The target was an (S)-ureidoglycine aminohydrolase cupin domain-containing protein, possibly just one domain of it, and the binder was a nanobody (VHH).

Target sequence: MSQIGIEKGLSLQEAKRRGVFAWPTWECAASIFPWTYDADEECYLLEGRVEVTPEGGEPVSFGAGDYVRFPAGMSCTWRVIEPVRKHYVFR

Starting design: QVQLVESGGGLVQAGGSLRLSCAASGSISRLNSMGWYRQAPGKQRELVAVIYSDGLIIYADSVEGRSTISSDNAKNTVYLQLSSLKPEDTAVYYCNANFDRGGRHPDVPMYWGQGTQVTVSS

Backbone model:
Amino acid sequence: MSQIGIEKGLSLQEAKRRGVFAWPTWECAASIFPWTYDADEECYLLEGRVEVTPEGGEPVSFGAGDYVRFPAGMSCTWRVIEPVRKHYVFR
Amino acid sequence: QVQLVESGGGLVQAGGSLRLSCAASGSISRLNSMGWYRQAPGKQRELVAVIYSDGLIIYADSVEGRSTISSDNAKNTVYLQLSSLKPEDTAVYYCNANFDRGGRHPDVPMYWGQGTQVTVSS
């Protein structure tokens, strides 16, 4: 079973080196919504604080400065606590 | 739905300056970000600068201190001022925009302009 991967506190310099700023952006206000991943996602959060709870799993928290990977096939609930701004790509 | 038109490119001597403009038109929703990217022959497209809806700005390391991005939100236009230009800045410069389509949709299209050539002679 794949799980959410988090690199906490990825520096802006490293984010630039990874090319994340060429990826599309997504912004989302505080909210709660279900989501199912059809593909792996990688993202870098510039702003926000979130809790993502996989179906049948433990909640995972992350926020500004974190690089996060989500596995394809995962159903979850997103809880956006503070508004999110991120760059993301689906693999 | 959205068209981006760049202008301001050209030939300039090393040490010189140029101001690039990018105007967005069409079905414009809430802006997430606008930015500039460049591609030199045989190289991958790379970030130059990006400005977000709240005024946050991120510059590529290669142009930090030599470039200024700004926006005129009334005209949906972003500008890039380049100074202290070097021959390695020679590239096609592309404008890019991300507009908020709302919700949880994973594929928010990025819009790209056609590009404007910047050539810096030694």

Residues are numbered sequentially along each chain, not by an antibody scheme. Every structure and every verdict on binding here came from computation, not experiment.

The starting design used all three CDRs and part of its framework. Framework Y37 and L47 lay against target F21, while binder Y59 and D61 reached target K16. In CDR2, Y52 rested on target L46, R85 and H87, and D54 formed a salt bridge with target R85. CDR1 met target E27. CDR3 ran along target W23 to T25 and on to the target's aromatic residues F33, W35, Y88 and F90.

## Candidate 1: D100N+R104E

The CDR3 pair D100N+R104E ranked worse than the starting design. Binder D100 had made no stable contact, whereas R104 had lain against target F33. The candidate could not be placed confidently on the target. Glutamate may suit an aromatic face less well than arginine, but the two mutations were not separated.

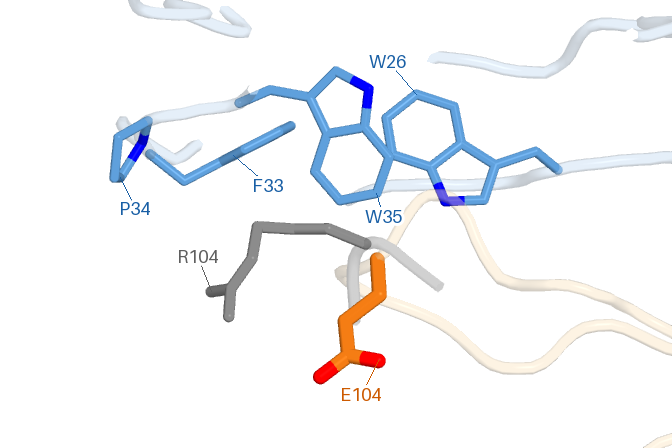
R104E near target W26, F33 and W35, with the old side chain in gray, the new one in orange and target residues in blue. Here and below, any dashes link polar atoms that lie close in one sampled model; the text goes by what most predictions agree on, which may be fewer bonds.

## Candidate 2: L56R

With L56R in CDR2, predicted affinity fell sharply. The leucine had only grazed target R85, and no reliable binding mode emerged with arginine. A second positive charge beside R85 may have been repulsive.

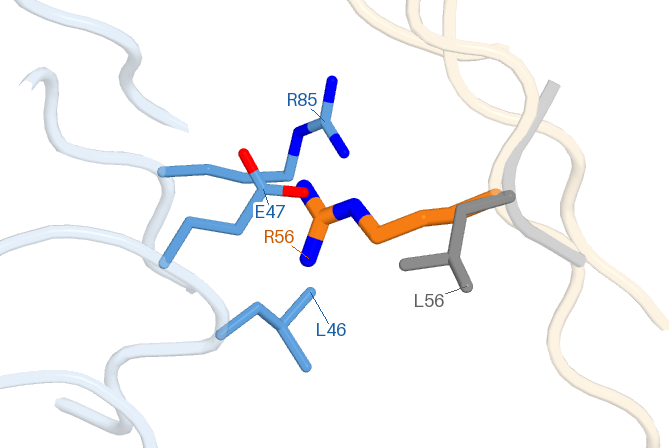
L56R laid onto the earlier design's pose, with target L46, E47 and R85.

## Candidate 3: N98R

N98R was strongly disfavored by the calculation. This CDR3 asparagine had sat against target P24 and T25 and hydrogen-bonded to the T25 backbone. The mutant's placement was uncertain, perhaps because a long side chain could not fit so close to the target's main chain.

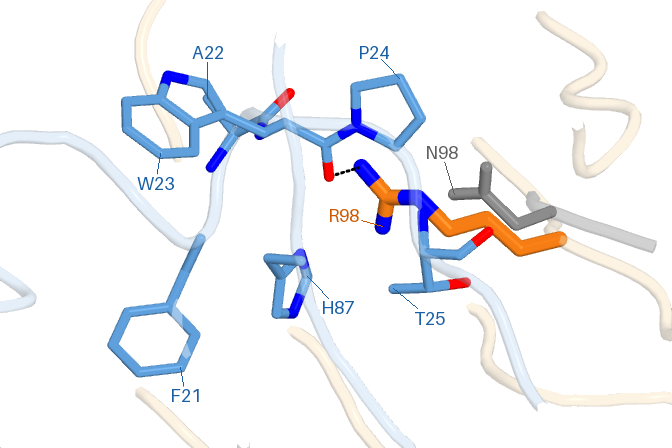
N98R with target W23, P24, T25 and H87.

## Candidate 4: Y52N+I58V

Y52N+I58V, both in CDR2, ranked far worse. Binder Y52 had covered target L46, R85 and H87 and hydrogen-bonded to H87, while I58 had touched target F21 and L46. No dependable complex was predicted. Shrinking both side chains probably removed too much packing around L46.

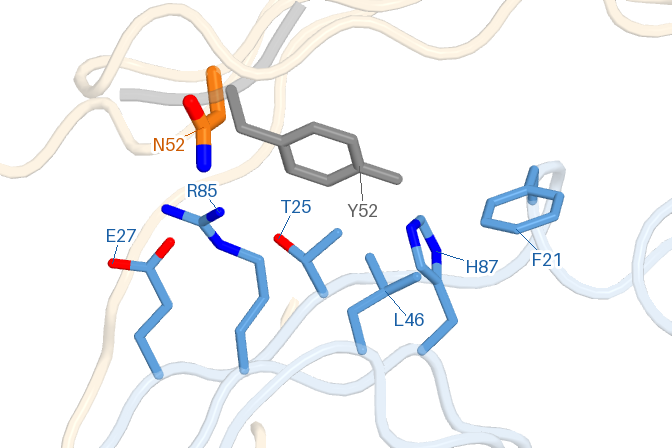
Y52N laid onto the earlier design's pose, with target L46, R85 and H87.

## Candidate 5: I57T+P106D

Predicted affinity increased with I57T+P106D, and this candidate became the current lead. CDR2 position 57 made no lasting contact as either residue. In CDR3, P106 had rested on target W35 and F90; the aspartate only brushed those two and Y88, but neighboring binder H105 gained packing on target K86. Removing the proline may have let the loop resettle, although neither mutation was tested alone.

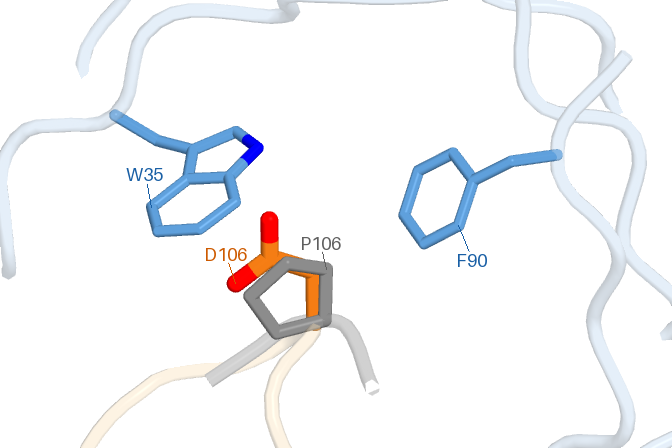
P106D with target W35 and F90.

## Candidate 6: N96D

N96D, at the base of CDR3, was far inferior to the current lead by the score. The asparagine's light touch on target A22 disappeared, as did the hydrogen bond from binder N98 to target T25 and the packing of binder H105 on target K86. A charge at the loop's base may have disturbed contacts farther along it.

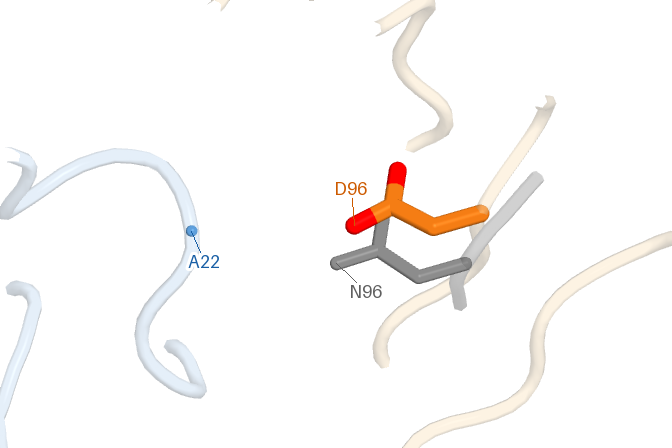
N96D with target A22.

## Candidate 7: Y52T+D54K

For Y52T+D54K, predicted affinity was much lower, and the pose was unreliable. Threonine lacked the ring that had covered target L46, R85 and H87. Lysine put a positive charge where binder D54 had paired with target R85. Either change could explain the result.

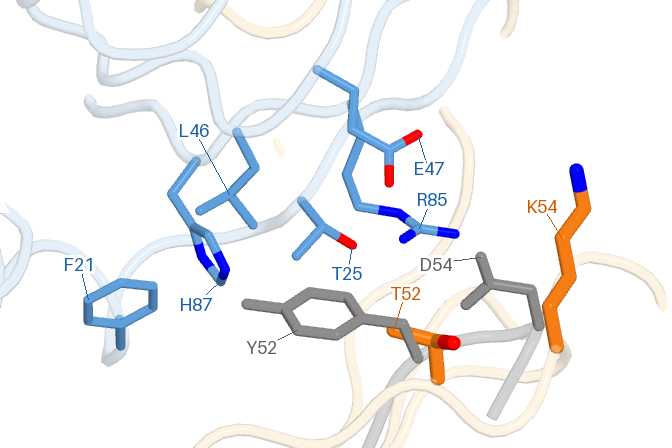
Y52T+D54K laid onto the earlier design's pose, with target L46, E47, R85 and H87.

## Candidate 8: D54W

The calculation heavily disfavored D54W. Binder D54 had bridged to target R85 while lying near the like-charged target E47, and the tryptophan variant found no convincing pose. The salt bridge was probably worth more than any repulsion from E47, though the ring's bulk may also have hurt.

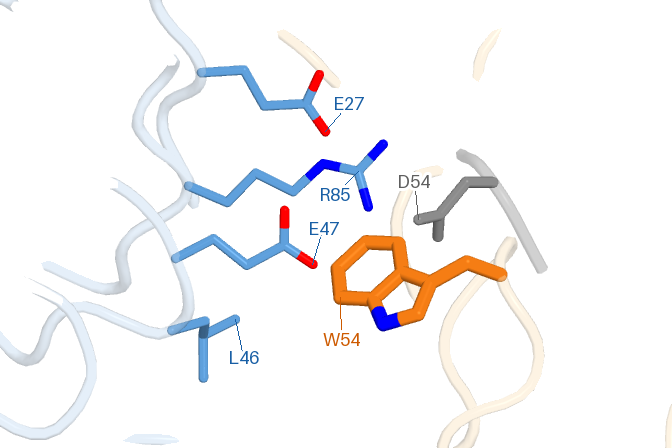
D54W with target L46, E47 and R85.

## Candidate 9: R104G+H105P

R104G+H105P ranked better and was carried forward. In the previous lead, binder R104 had lain on target W35, and H105 had contacted target W26, W35, W78 and K86, hydrogen-bonding to the last. The glycine just skimmed W26, while the proline packed against W26, F33 and W35. Binder N32 and Y52 also gained packing on target T25, though binder D106 came near the like-charged target E41. Proline stacks well on aromatic rings, and a flexible glycine before it may have helped CDR3 turn into place.

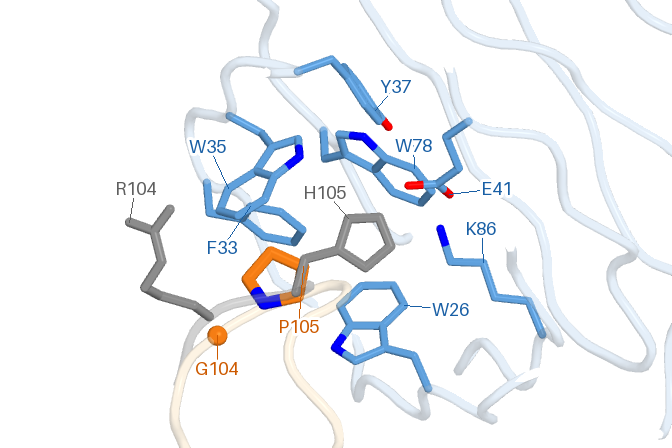
R104G+H105P with target W26, F33, W35, W78 and K86.

## Candidate 10: N32R+V108I

Predicted affinity decreased greatly with N32R+V108I. In CDR1, arginine formed a salt bridge with target E27 but gave up the asparagine's hydrogen bond to the target T25 backbone. Binder V108 had packed on target W26 and made a backbone hydrogen bond to target Y88; isoleucine kept neither. Binder F99 and P109 picked up contacts with target T25 and P24, respectively, but binder S33 lost its hydrogen bond to T25 and the framework lost its packing on target F21. The larger residues may have shifted the whole nanobody.

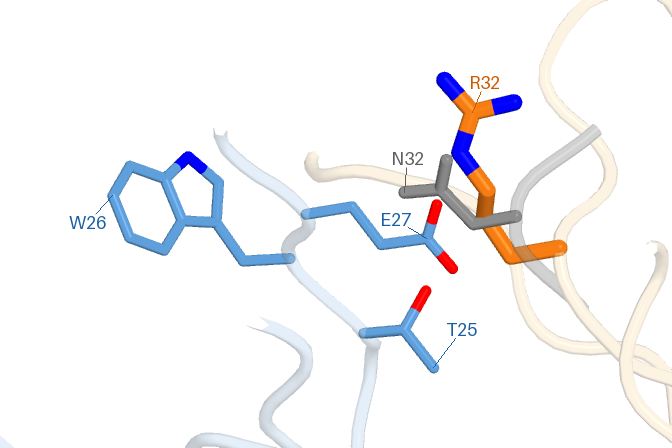
N32R with target T25, W26 and E27.

## Candidate 11: I58V+D106F

I58V+D106F was inferior by the score. The shorter valine kept target F21 but lost L46. Phenylalanine packed widely, on target W35, W78, K86, Y88 and F90, yet lacked the aspartate's salt bridge to K86. Backbone hydrogen bonds from binder positions 106 and 107 to Y88 also vanished. The added aromatic contact apparently did not repay these combined losses.

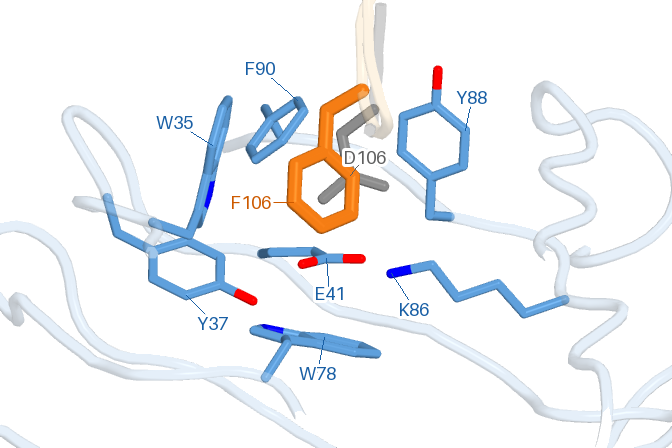
D106F with target W35, W78, K86, Y88 and F90.

## Candidate 12: D100N+R101V+P109K

The calculation favored D100N+R101V+P109K, which became the current lead. Binder D100 had scarcely reached target E27, whereas asparagine hydrogen-bonded to its backbone. Positions 101 and 109 had no persistent contacts before or after. Binder P105 added packing on target W78 and a backbone hydrogen bond to K86, and binder S33 settled against target T25, while hydrogen bonds to target A22, T25 and Y88 dropped out. A neutral amide plausibly suited the acidic E27 better, but D100N had also been in the lower-ranked candidate 1 and cannot take sole credit.

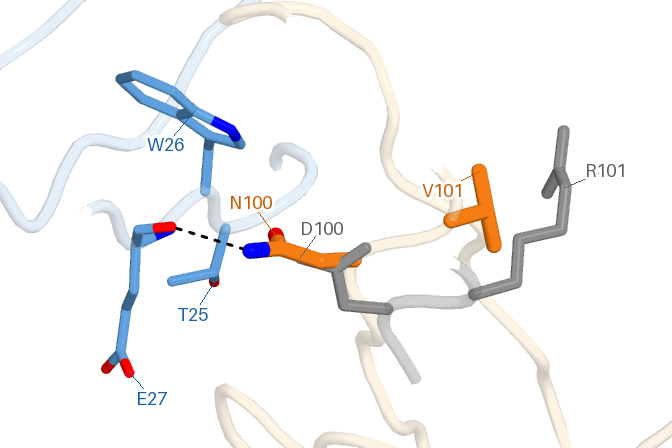
D100N+R101V with target T25, W26 and E27.

## Candidate 13: N98F+N100T

N98F+N100T ranked much worse and yielded no trustworthy pose. It replaced two binder asparagines that had hydrogen-bonded to the target backbone, at T25 and E27. Phenylalanine cannot donate such a bond, and threonine has less reach. Like N98R, this suggested that position 98 had little room for bulk.

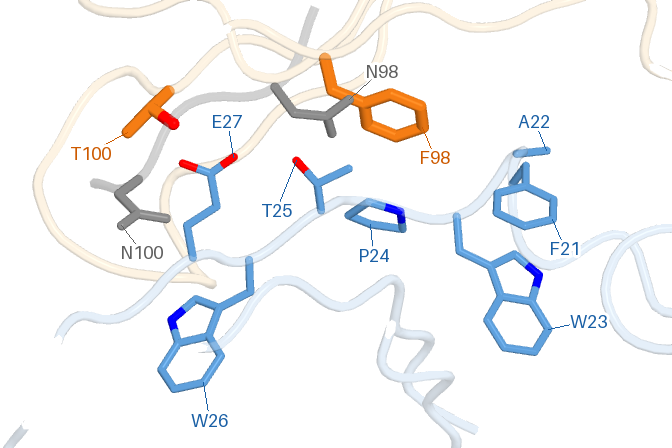
N98F+N100T with target P24, T25, W26 and E27.

## Candidate 14: S33T

S33T in CDR1 lowered predicted affinity. Serine had both touched target T25 and hydrogen-bonded to it, while threonine kept only the packing. Its extra methyl group may have turned the hydroxyl away.

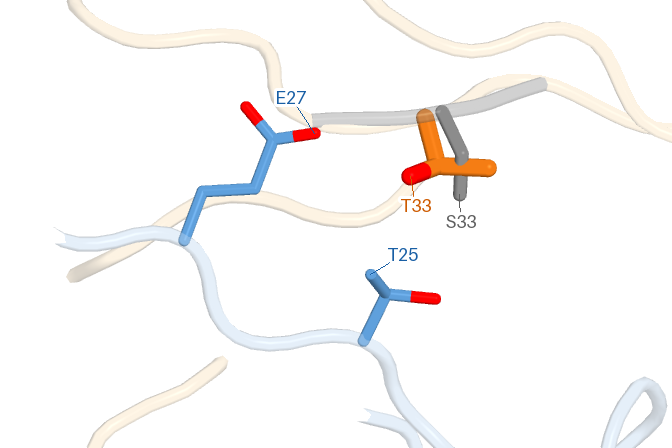
S33T with target T25 and E27.

## Candidate 15: N100H

N100H was disfavored by the calculation. Histidine made only glancing contact with target W26 and E27 in place of the hydrogen bond to the E27 backbone, and binder V108 came off target P24. The ring seemed unable to match the amide's geometry.

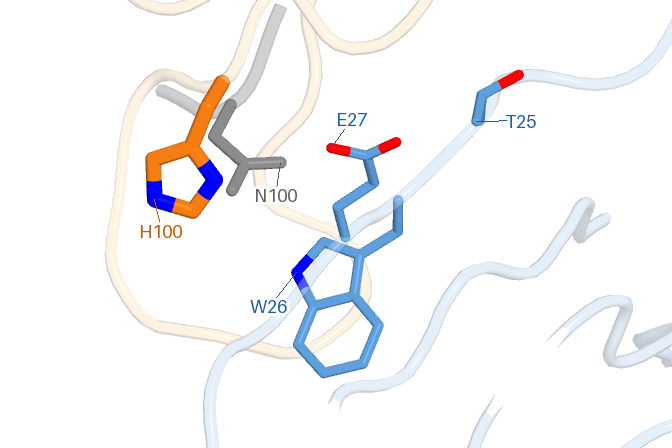
N100H with target T25, W26 and E27.

## Candidate 16: F99Y

F99Y was superior by the score and was kept. Neither ring at this CDR3 position touched the target consistently. Elsewhere, binder V108 gained a backbone hydrogen bond to target Y88, and binder D106 lost its salt bridge with target K86. These contacts did not clearly explain the gain, which may have been indirect.

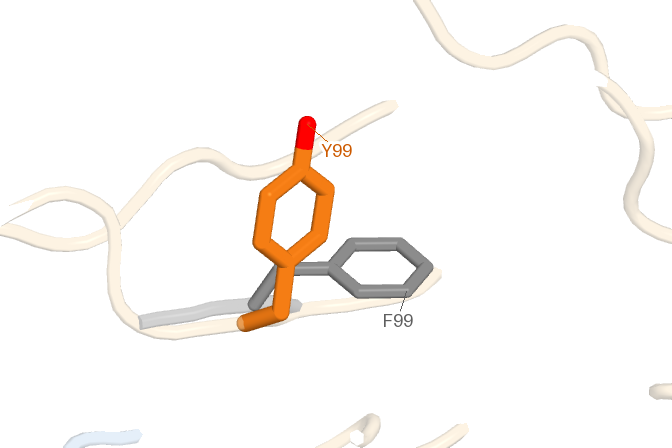
F99Y, with no target residue close enough to be drawn.

## Candidate 17: G103L

G103L left predicted affinity essentially unchanged, so the current lead stayed. The CDR3 glycine had grazed target F33, and leucine grazed both F33 and W26. The position was probably too peripheral for added bulk to matter.

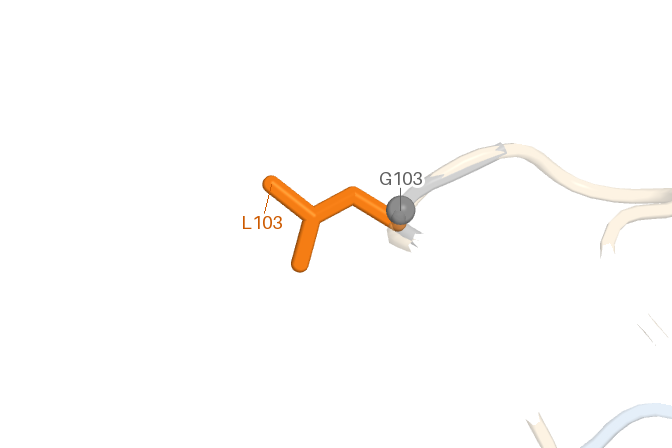
G103L, with no target residue near enough to be shown.

## Candidate 18: N32Q+D54G+Y59F

N32Q+D54G+Y59F ranked far below the current lead. Glutamine lay against target W26 and E27 but lost the hydrogen bond to the T25 backbone. Glycine gave up the salt bridge with target R85, while phenylalanine retained the backbone hydrogen bond to target K16. New links from binder S53 to target R85 and binder D106 to target K86 came with lost contacts at binder S33, N100 and P105. The mutations at 32 and 54 seemed the likelier causes.

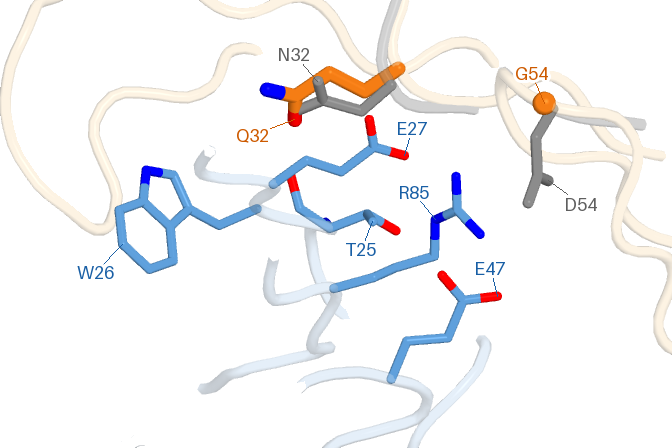
N32Q+D54G with target T25, W26, E27, E47 and R85.

## The best design and what the target wants

The best design was candidate 16, carrying I57T+F99Y+D100N+R101V+R104G+H105P+P106D+P109K. It ranked far better than the start, and its interface was predicted with confidence.

Final design: QVQLVESGGGLVQAGGSLRLSCAASGSISRLNSMGWYRQAPGKQRELVAVIYSDGLTIYADSVEGRSTISSDNAKNTVYLQLSSLKPEDTAVYYCNANYNVGGGPDDVKMYWGQGTQVTVSS

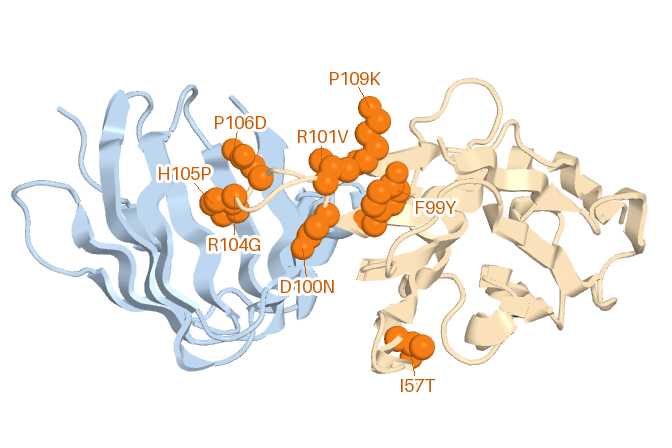
The whole final complex, with the target in pale blue, the binder in pale orange and side chains that differ from the start as orange spheres.

The predictions favored compact polar side chains along the target strand from T25 to E27. Binder N32, N98 and N100 hydrogen-bonded to its backbone, and S33 to T25. Even the conservative S33T ranked worse.

Around target L46, R85 and H87, they favored an aromatic residue at binder position 52, an acid at 54, and aliphatic residues at 56 and 58. Binder Y37, L47 and I58 met target F21, while binder Y59 and D61 held target K16.

On the target's aromatic patch, they favored a close-fitting CDR3. Binder G104 hydrogen-bonded through its backbone to target W26, and P105 packed on target W26, F33, W35 and W78. Binder D106 and V108 made backbone hydrogen bonds to target Y88, and binder M110 rested on target P24.

The calculations argued against bulk at binder position 98, an acid at 96, arginine at 56 and replacing D54. Candidates that shrank Y52 or lengthened N32 also ranked far worse, though always alongside other mutations. A new salt bridge or wider aromatic packing was not enough when existing backbone hydrogen bonds were lost.